# Substitutions in an antibody Fv against MntA

The target is the protein adenylyltransferase MntA from Thermococcus cleftensis.

Target sequence: MAMLTLEEIESILTAHKKELRERFGVREIGVFGSYVRGEAKEDSDVDILVDFEEIPSLLKFIELEEYLEALLGLRVDLVMKSSLKSGIAKTVLREVVYV

Starting Fv, numbered sequentially along each chain: VH: EVQLVESGGGLVQPGGSLRLSCAASGFSGLPRMMNWVRQAPGKGLEWVGEIISSSHVETTHYAESVKGRFTISRDDSKNSLYLQMNSLKTEDTAVYYCARRGQIPPRGLDPDLYEDPWGQGTTVTVSS VL: DIVMTQTPLSLSVTPGQPASISCKSSQSLLDSNGNTYLNWVLQKPGQSPQRLIYEASKRYSGVPDRFSGSGSGTDFTLKISRVEAEDVGVYYCMQSLSYITFGQGTKLEIK

Predicted complex (target, then binder):
Amino acid sequence: MAMLTLEEIESILTAHKKELRERFGVREIGVFGSYVRGEAKEDSDVDILVDFEEIPSLLKFIELEEYLEALLGLRVDLVMKSSLKSGIAKTVLREVVYV
Amino acid sequence: EVQLVESGGGLVQPGGSLRLSCAASGFSGLPRMMNWVRQAPGKGLEWVGEIISSSHVETTHYAESVKGRFTISRDDSKNSLYLQMNSLKTEDTAVYYCARRGQIPPRGLDPDLYEDPWGQGTTVTVSS
Amino acid sequence: DIVMTQTPLSLSVTPGQPASISCKSSQSLLDSNGNTYLNWVLQKPGQSPQRLIYEASKRYSGVPDRFSGSGSGTDFTLKISRVEAEDVGVYYCMQSLSYITFGQGTKLEIK
Repeated sequence: MAMLTLEEIESILTAHKKELRERFGVREIGVFGSYVRGEAKEDSDVDILVDFEEIPSLLKFIELEEYLEALLGLRVDLVMKSSLKSGIAKTVLREVVYV
Repeated sequence: EVQLVESGGGLVQPGGSLRLSCAASGFSGLPRMMNWVRQAPGKGLEWVGEIISSSHVETTHYAESVKGRFTISRDDSKNSLYLQMNSLKTEDTAVYYCARRGQIPPRGLDPDLYEDPWGQGTTVTVSS
Repeated sequence: DIVMTQTPLSLSVTPGQPASISCKSSQSLLDSNGNTYLNWVLQKPGQSPQRLIYEASKRYSGVPDRFSGSGSGTDFTLKISRVEAEDVGVYYCMQSLSYITFGQGTKLEIK
């Protein structure tokens, strides 16, 4: 029941990158936020930035969010790159660690 | 182990109201995609409606037979799903189940980790 | 709405013999990525429904390998290679591509 490290999260996402592309149309995926800044706590969500070949339906987006939660065993806050507010987009894009 | 437990069923007159609850336990939180499904006596399964939640958006959808009369809501602080039923009709008589929509298990992970149980159901009888 | 049509609606089988249930959808259950949103559910007498098959052909944990699902697009089949007494109940196909809809159910009985 331990927290995952950023390295462990990256490794898991990398190992499933083909499935993410094939089942969900994921083009790019990365981690940002508290896990990248070294500020994560036991109850922290994993902030994941995703970009798609085509913008998915709401249902597909939530299916992906649940898939990632099952994969990591952690709560996930899934964010589309295209949905980033312009005021924070530069900060997020500079800190994101793509896999 | 994960469980869904429905409650709040009972006998009610046509035109009455009833509120069903579904308590989730063993999950790390109420699943994001939840449904109500019903089964009239001697009949098949019928979808009633869904509530689908992301971190930022929540939406509900209903079968035509209940639209405008039934409302689905959730309370994540209590890990609970609700079905408010208004203007009840005799054809609403059924056992009501809550269930998650089902998930797409990651390949290579143990399928036993992806339990998608149905609850035991709660009985609603609409009769004059 | 996606309509699911099952045949037969009732099936009586001698123990040890195979059974086959057909399910047709009014439109394809493939999404744009090739995922198939077809499930099979069993309701044994006096019990809540239980899940058998997801993604048309994949068994849930604990489901015996005598159950197999197949099909694509709009035509799907559940097969039981050797029916046992514990298999009695009502089998539903269920789509989850657009909301959820169920077939009418197929009642399996032992002769």

All structures and outcomes below are computed predictions, and none has been confirmed by experiment.

## Heavy I104P and R107P, light N33F

In the prediction, this mutant looks like a slight step backward from the starting Fv, which remains the template, the best design so far. Heavy P104 gives up packing against target R23 and F24, and heavy P107 loses the salt bridges to target E19 and E22. Light F33 spreads across target E22 through G25, but that wider contact apparently does not compensate.

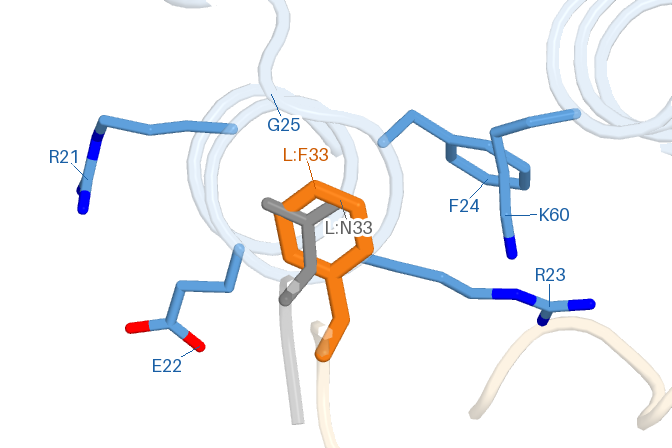
Light N33F beside target R23 and F24, with the old side chain gray, the new one orange and target residues blue. These views use one predicted model apiece and draw its polar contacts as dashes; a bond that most other predictions lack is treated as absent in the text.

## Heavy S54T and I104L, light N33Y

The computed result is essentially no change from the template, which is kept. Both heavy substitutions are conservative: T54 still rests on target I62, and L104 on target R23 and F24. The larger light Y33 adds target G25, while heavy M33 loses its packing with target E63 and E66.

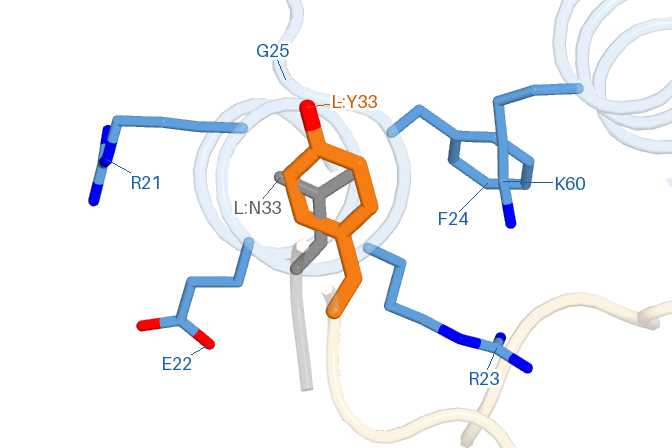
Light N33Y with target R23, F24 and G25.

## Heavy G29Y and I104L, light N33Y

Predicted binding under these substitutions is improved, and the mutant becomes the template. Heavy G29 has no steady contact, whereas tyrosine lies against target R75; aromatic rings often pair well with arginine. Heavy L104 keeps target F24, and light Y33 again reaches target G25. The previous mutant shares those two substitutions, which points to G29Y, although the absence of heavy S54T clouds the comparison.

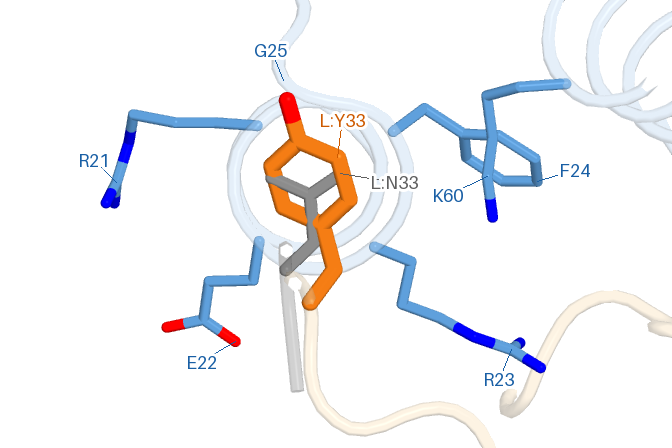
Light N33Y near target R21 through G25 and K60.

## Heavy L104Y and P106Y, light N35E

Compared with the template, this mutant shows a loss of predicted affinity and is dropped. The pose shifts: heavy Y104 leaves target F24 for R23, E63 and Y67, while heavy Y106 loses proline's packing against target Y67 and L71. Light E35 bridges target R23 and K60 but approaches the like-charged E63. Two added rings may be too bulky for the original fit.

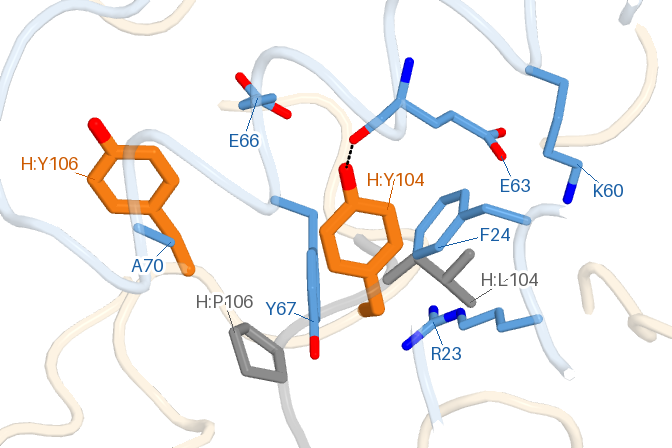
Heavy L104Y and P106Y among target F24, E63, Y67 and A70.

## Heavy L30F, R107P and Y114F

This mutant's modelled affinity is lower, so the template stands. Heavy F30, like the leucine, finds no steady partner, and heavy F114 adds target Y67 to its contact with A70. Heavy P107 has neither a charge nor a backbone NH, and its loss of the salt bridge and hydrogen bond to target E19 is a plausible cost.

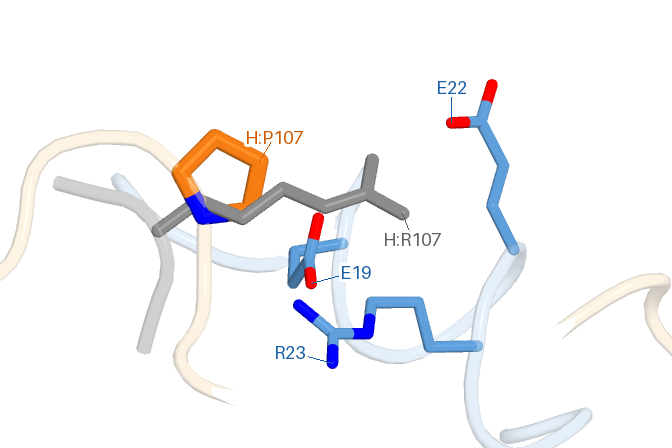
Heavy R107P with target E19, E22 and R23.

## Heavy L104P and R107P, light Y33F

As modelled, this combination looks like a step backward and is set aside. Heavy P104 loses target F24 and only grazes R23, while heavy P107 again forfeits the salt bridge to target E19. Light F33 trades target R23 for K60. All three mutants containing heavy R107P fall behind, though none tests it alone.

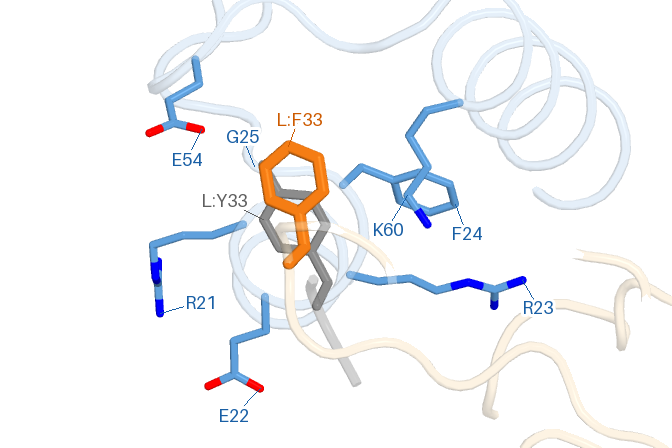
Light Y33F beside target R23, F24, G25 and K60.

## Heavy Y29Q and L104K, light E55Q

The prediction is a regression from the template, which is retained. Heavy Q29 replaces ring packing with hydrogen bonds to target E69 and R75. Heavy K104 leaves target F24 and pairs with E19, which loses its salt bridge to heavy R107. Neutral light Q55 gives up the bridge to target R23. The new polar contacts seem not to repay these losses.

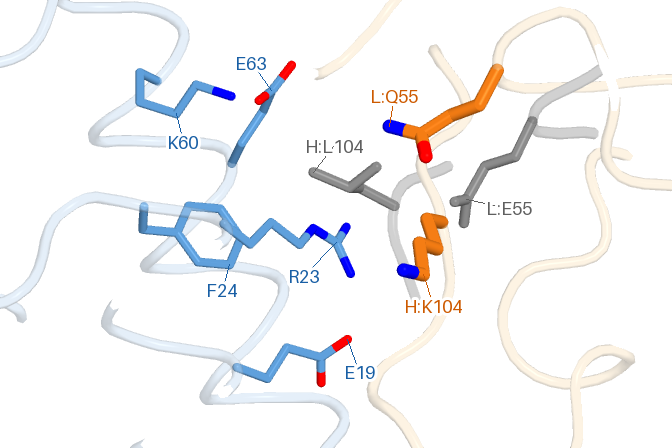
Heavy L104K and light E55Q near target E19, R23 and F24.

## Heavy P31H and P105D, light Y37R

Predicted binding is severely impaired, and nothing is carried forward. Light Y37 hydrogen-bonds to both target K60 and E63; arginine pairs with E63 but brings a positive charge beside K60. Heavy D105 loses a backbone hydrogen bond to target R23 and puts a negative charge near E19. Repulsion is a likely explanation, while heavy position 31 only brushes target E66 in either form.

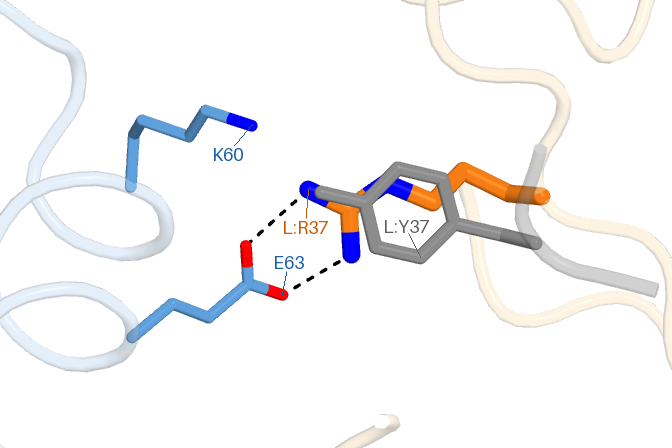
Light Y37R with target K60 and E63.

## Heavy R32Y, M33D and S54K

Relative to the template, this mutant shows a large loss of predicted affinity and is discarded. It has no reliable placement on the target, so only the old contacts can be read. Heavy R32 forms salt bridges with target E65 and E69, and all three original residues lean on target I62. Removing those bridges and introducing aspartate near target E63 and E66 probably suits this acidic helix poorly.

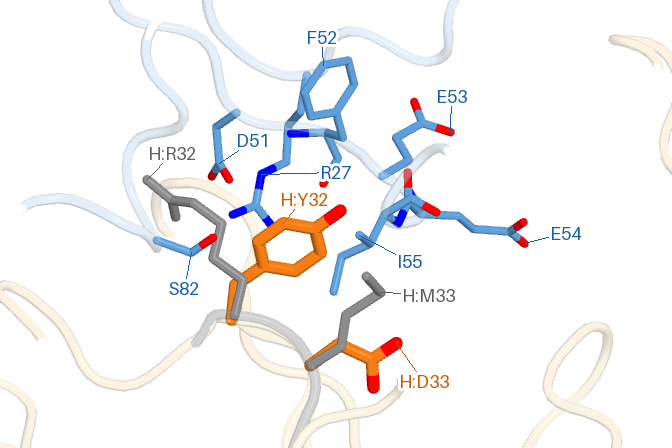
Heavy R32Y and M33D, with the template overlaid on the mutant's pose, near target D51, F52 and E53.

## Heavy Y29D, P31K and T59L

Computed affinity seems about the same, and the template stays. Heavy D29 keeps contact with target R75 and adds a salt bridge, suggesting that a ring is not essential here. Heavy K31 still only skims target E66. Heavy L59 settles against target L58, but heavy V57 loses that contact, so gains and losses may cancel.

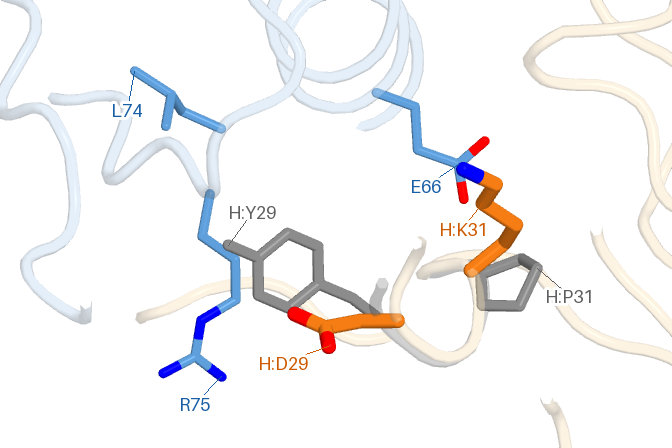
Heavy Y29D and P31K with target E66, L74 and R75.

## Heavy I52L and P105I, light N35D

This mutant looks like an improvement in predicted binding and becomes the template. Light D35 replaces hydrogen bonds to target R23 with salt bridges to both R23 and K60. Heavy I105 keeps the backbone hydrogen bond to target R23, while heavy L52 eases away from target I62. Charge pairing is an attractive explanation, but it is not isolated, and light E35 makes the same bridges in a mutant that falls behind.

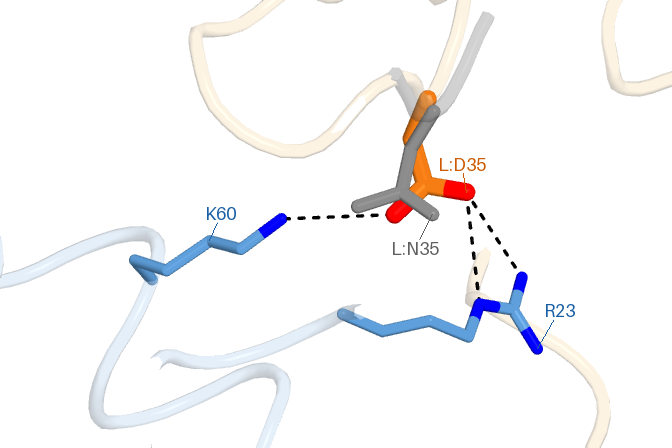
Light N35D with target R23 and K60.

## Heavy R32W, T59I and L109W

The modelled outcome is a regression, so the template is unchanged. Heavy W32 covers target E65 and E69 but cannot form arginine's salt bridges with them, and it loses target I62. Heavy I59 stays on target L58, while heavy W109 exchanges target A70 for H16. Aromatic surface appears to be a poor replacement for charge at heavy position 32.

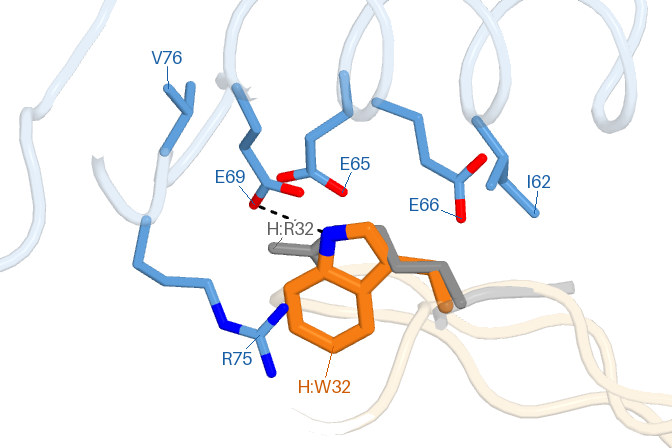
Heavy R32W among target I62, E65, E66 and E69.

## Heavy R101L, Q103Y and L109F

Binding is predicted to be greatly impaired, and the mutant is dropped. Heavy R101 lies against target L59, a contact the shorter leucine loses despite being hydrophobic. Heavy Y103 presses closer to target E66, and heavy F109 retains target A70 and L71. These modest changes do not readily explain so large a decline.

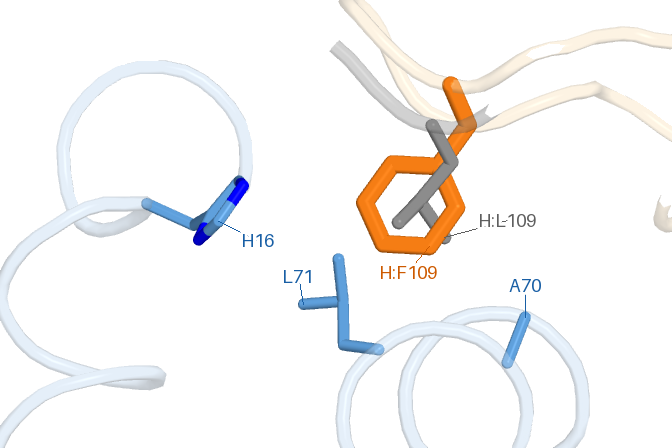
Heavy L109F with target H16, A70 and L71.

## Heavy S55K and L109W, light Y33V

Against the template, this mutant shows a loss of computed affinity and is not kept. Heavy K55 gains salt bridges to target D45 and D77 but sacrifices serine's hydrogen bonds to target E65 and the V76 backbone. Light V33 touches only target R23, where tyrosine spans E22 through G25. These losses may outweigh both the bridges and a new hydrogen bond from heavy W109 to target H16.

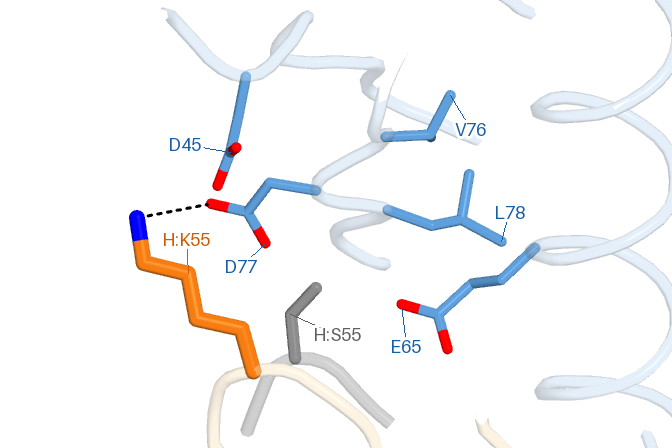
Heavy S55K near target D45, E65, V76 and D77.

## Heavy R32Y, T59I and P106M

Predicted affinity is far lower, and the template holds. Heavy Y32 hydrogen-bonds to target E69 and R75 but lacks arginine's salt bridges. Heavy M106 keeps target A70 while losing Y67 and L71, and heavy I59 remains on target L58. Weakening both a charged anchor and a hydrophobic one could account for the size of the drop.

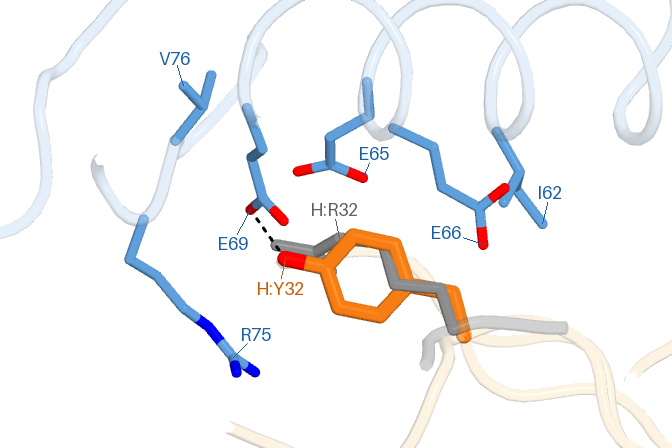
Heavy R32Y among target E65, E66, E69 and R75.

## Heavy Y29L and E115K, light D35N

In the prediction, this mutant looks like an even trade, leaving the template in place. Heavy L29 still meets target R75, and heavy position 115 has no steady contact with either charge. Light N35 exchanges its salt bridges for hydrogen bonds and packing with target R23, which cautions against crediting aspartate alone for the earlier gain.

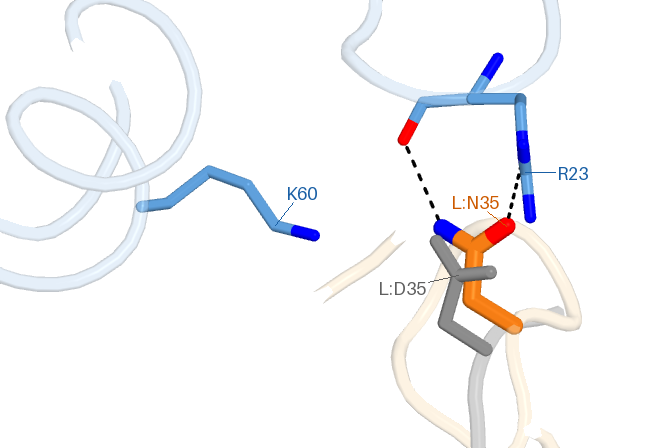
Light D35N beside target R23 and K60.

## Heavy Y29F and L104I, light Y33F

The calculation gives no appreciable change, and the template is kept. Heavy F29 holds target R75 and adds L74, while heavy I104 adds target R23. Light F33 still covers target R23 through G25, trading E22 for E54 and K60. Neither tyrosine hydroxyl appears essential.

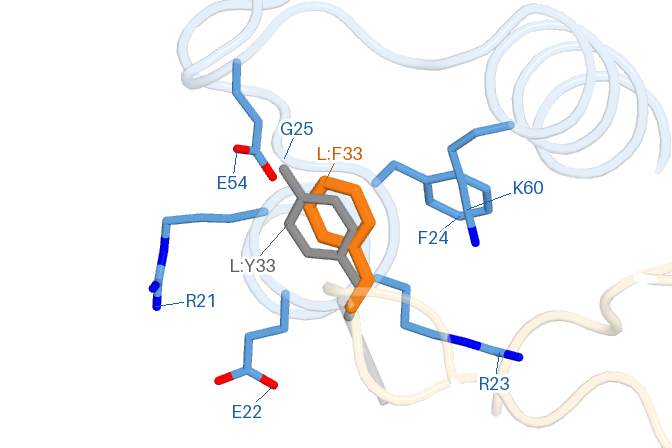
Light Y33F with target R23, F24, G25, E54 and K60.

## Heavy R101F, Q103Y and R107Y

Modelled binding is impaired, so these substitutions are left behind. Heavy F101 loses target L59, just as leucine does. Heavy Y103 scarcely reaches target E66, and heavy Y107 keeps target E19 while adding R23. Losing the L59 contact may matter, but heavy Q103Y accompanies both replacements of heavy R101, so their effects cannot be separated.

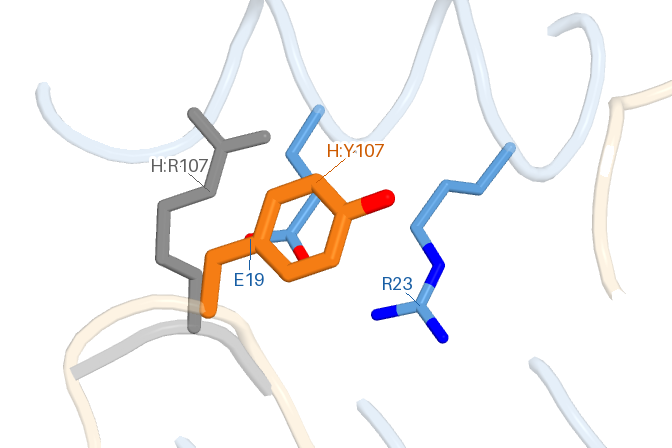
Heavy R107Y with target E19 and R23.

## Heavy S53K, L104I and E115K

Compared with the template, this mutant shows a slight gain in predicted affinity and is adopted. Heavy I104, the starting residue, adds target R23 to leucine's contacts with F24 and E63. Heavy K53 only grazes target I62 and E65, and heavy K115 has no steady partner. Extra positive charge may complement the acidic surface at a distance, though the contacts do not establish this.

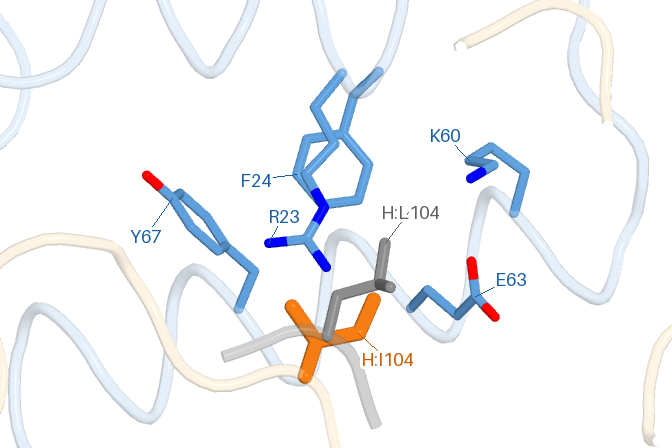
Heavy L104I among target R23, F24 and E63.

## What the predictions favor

The best design carries heavy G29Y, I52L, S53K, P105I and E115K with light N33Y and N35D. Its interface is confidently modelled, and its predicted binding is far better than that of the starting Fv.

Final sequence: VH: EVQLVESGGGLVQPGGSLRLSCAASGFSYLPRMMNWVRQAPGKGLEWVGEILKSSHVETTHYAESVKGRFTISRDDSKNSLYLQMNSLKTEDTAVYYCARRGQIIPRGLDPDLYKDPWGQGTTVTVSS VL: DIVMTQTPLSLSVTPGQPASISCKSSQSLLDSYGDTYLNWVLQKPGQSPQRLIYEASKRYSGVPDRFSGSGSGTDFTLKISRVEAEDVGVYYCMQSLSYITFGQGTKLEIK

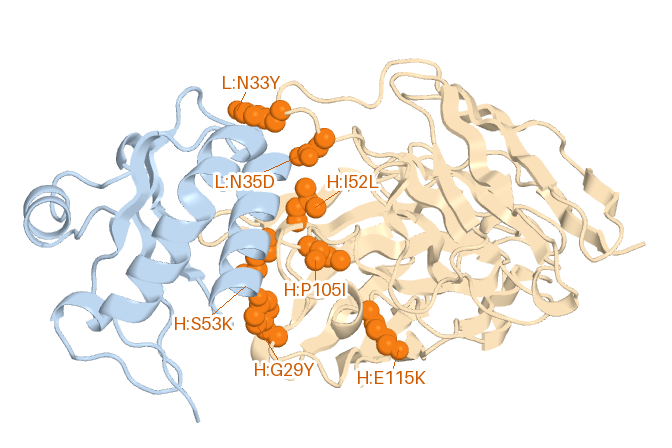
The final complex, with the target pale blue, the binder pale orange and side chains that differ from the start as orange spheres.

Along the target's acidic helix, the predictions favor arginine: heavy R32 pairs with target E65 and E69, and heavy R100 with target E66. Around these charges they favor close packing, with heavy M33 on target L59 and I62, heavy R101 on target L59, and compact heavy P106 on target Y67, A70 and L71. Small, polar heavy S55 supplies hydrogen bonds, and heavy position 29 accepts varied side chains that reach target R75.

Around target R23, F24 and K60, they favor isoleucine or leucine at heavy 104, a ring at light 33, aspartate or asparagine at light 35, and tyrosine at light 37. Acidic light D31 and E55 complement target K60 and R23, respectively.

The predictions disfavor aromatic replacements of heavy R32, proline at heavy 104 or 107, larger residues at heavy 106, hydrophobic replacements of heavy R101, and like charges beside target E19 or K60. Because every mutant combines substitutions, each preference remains an inference.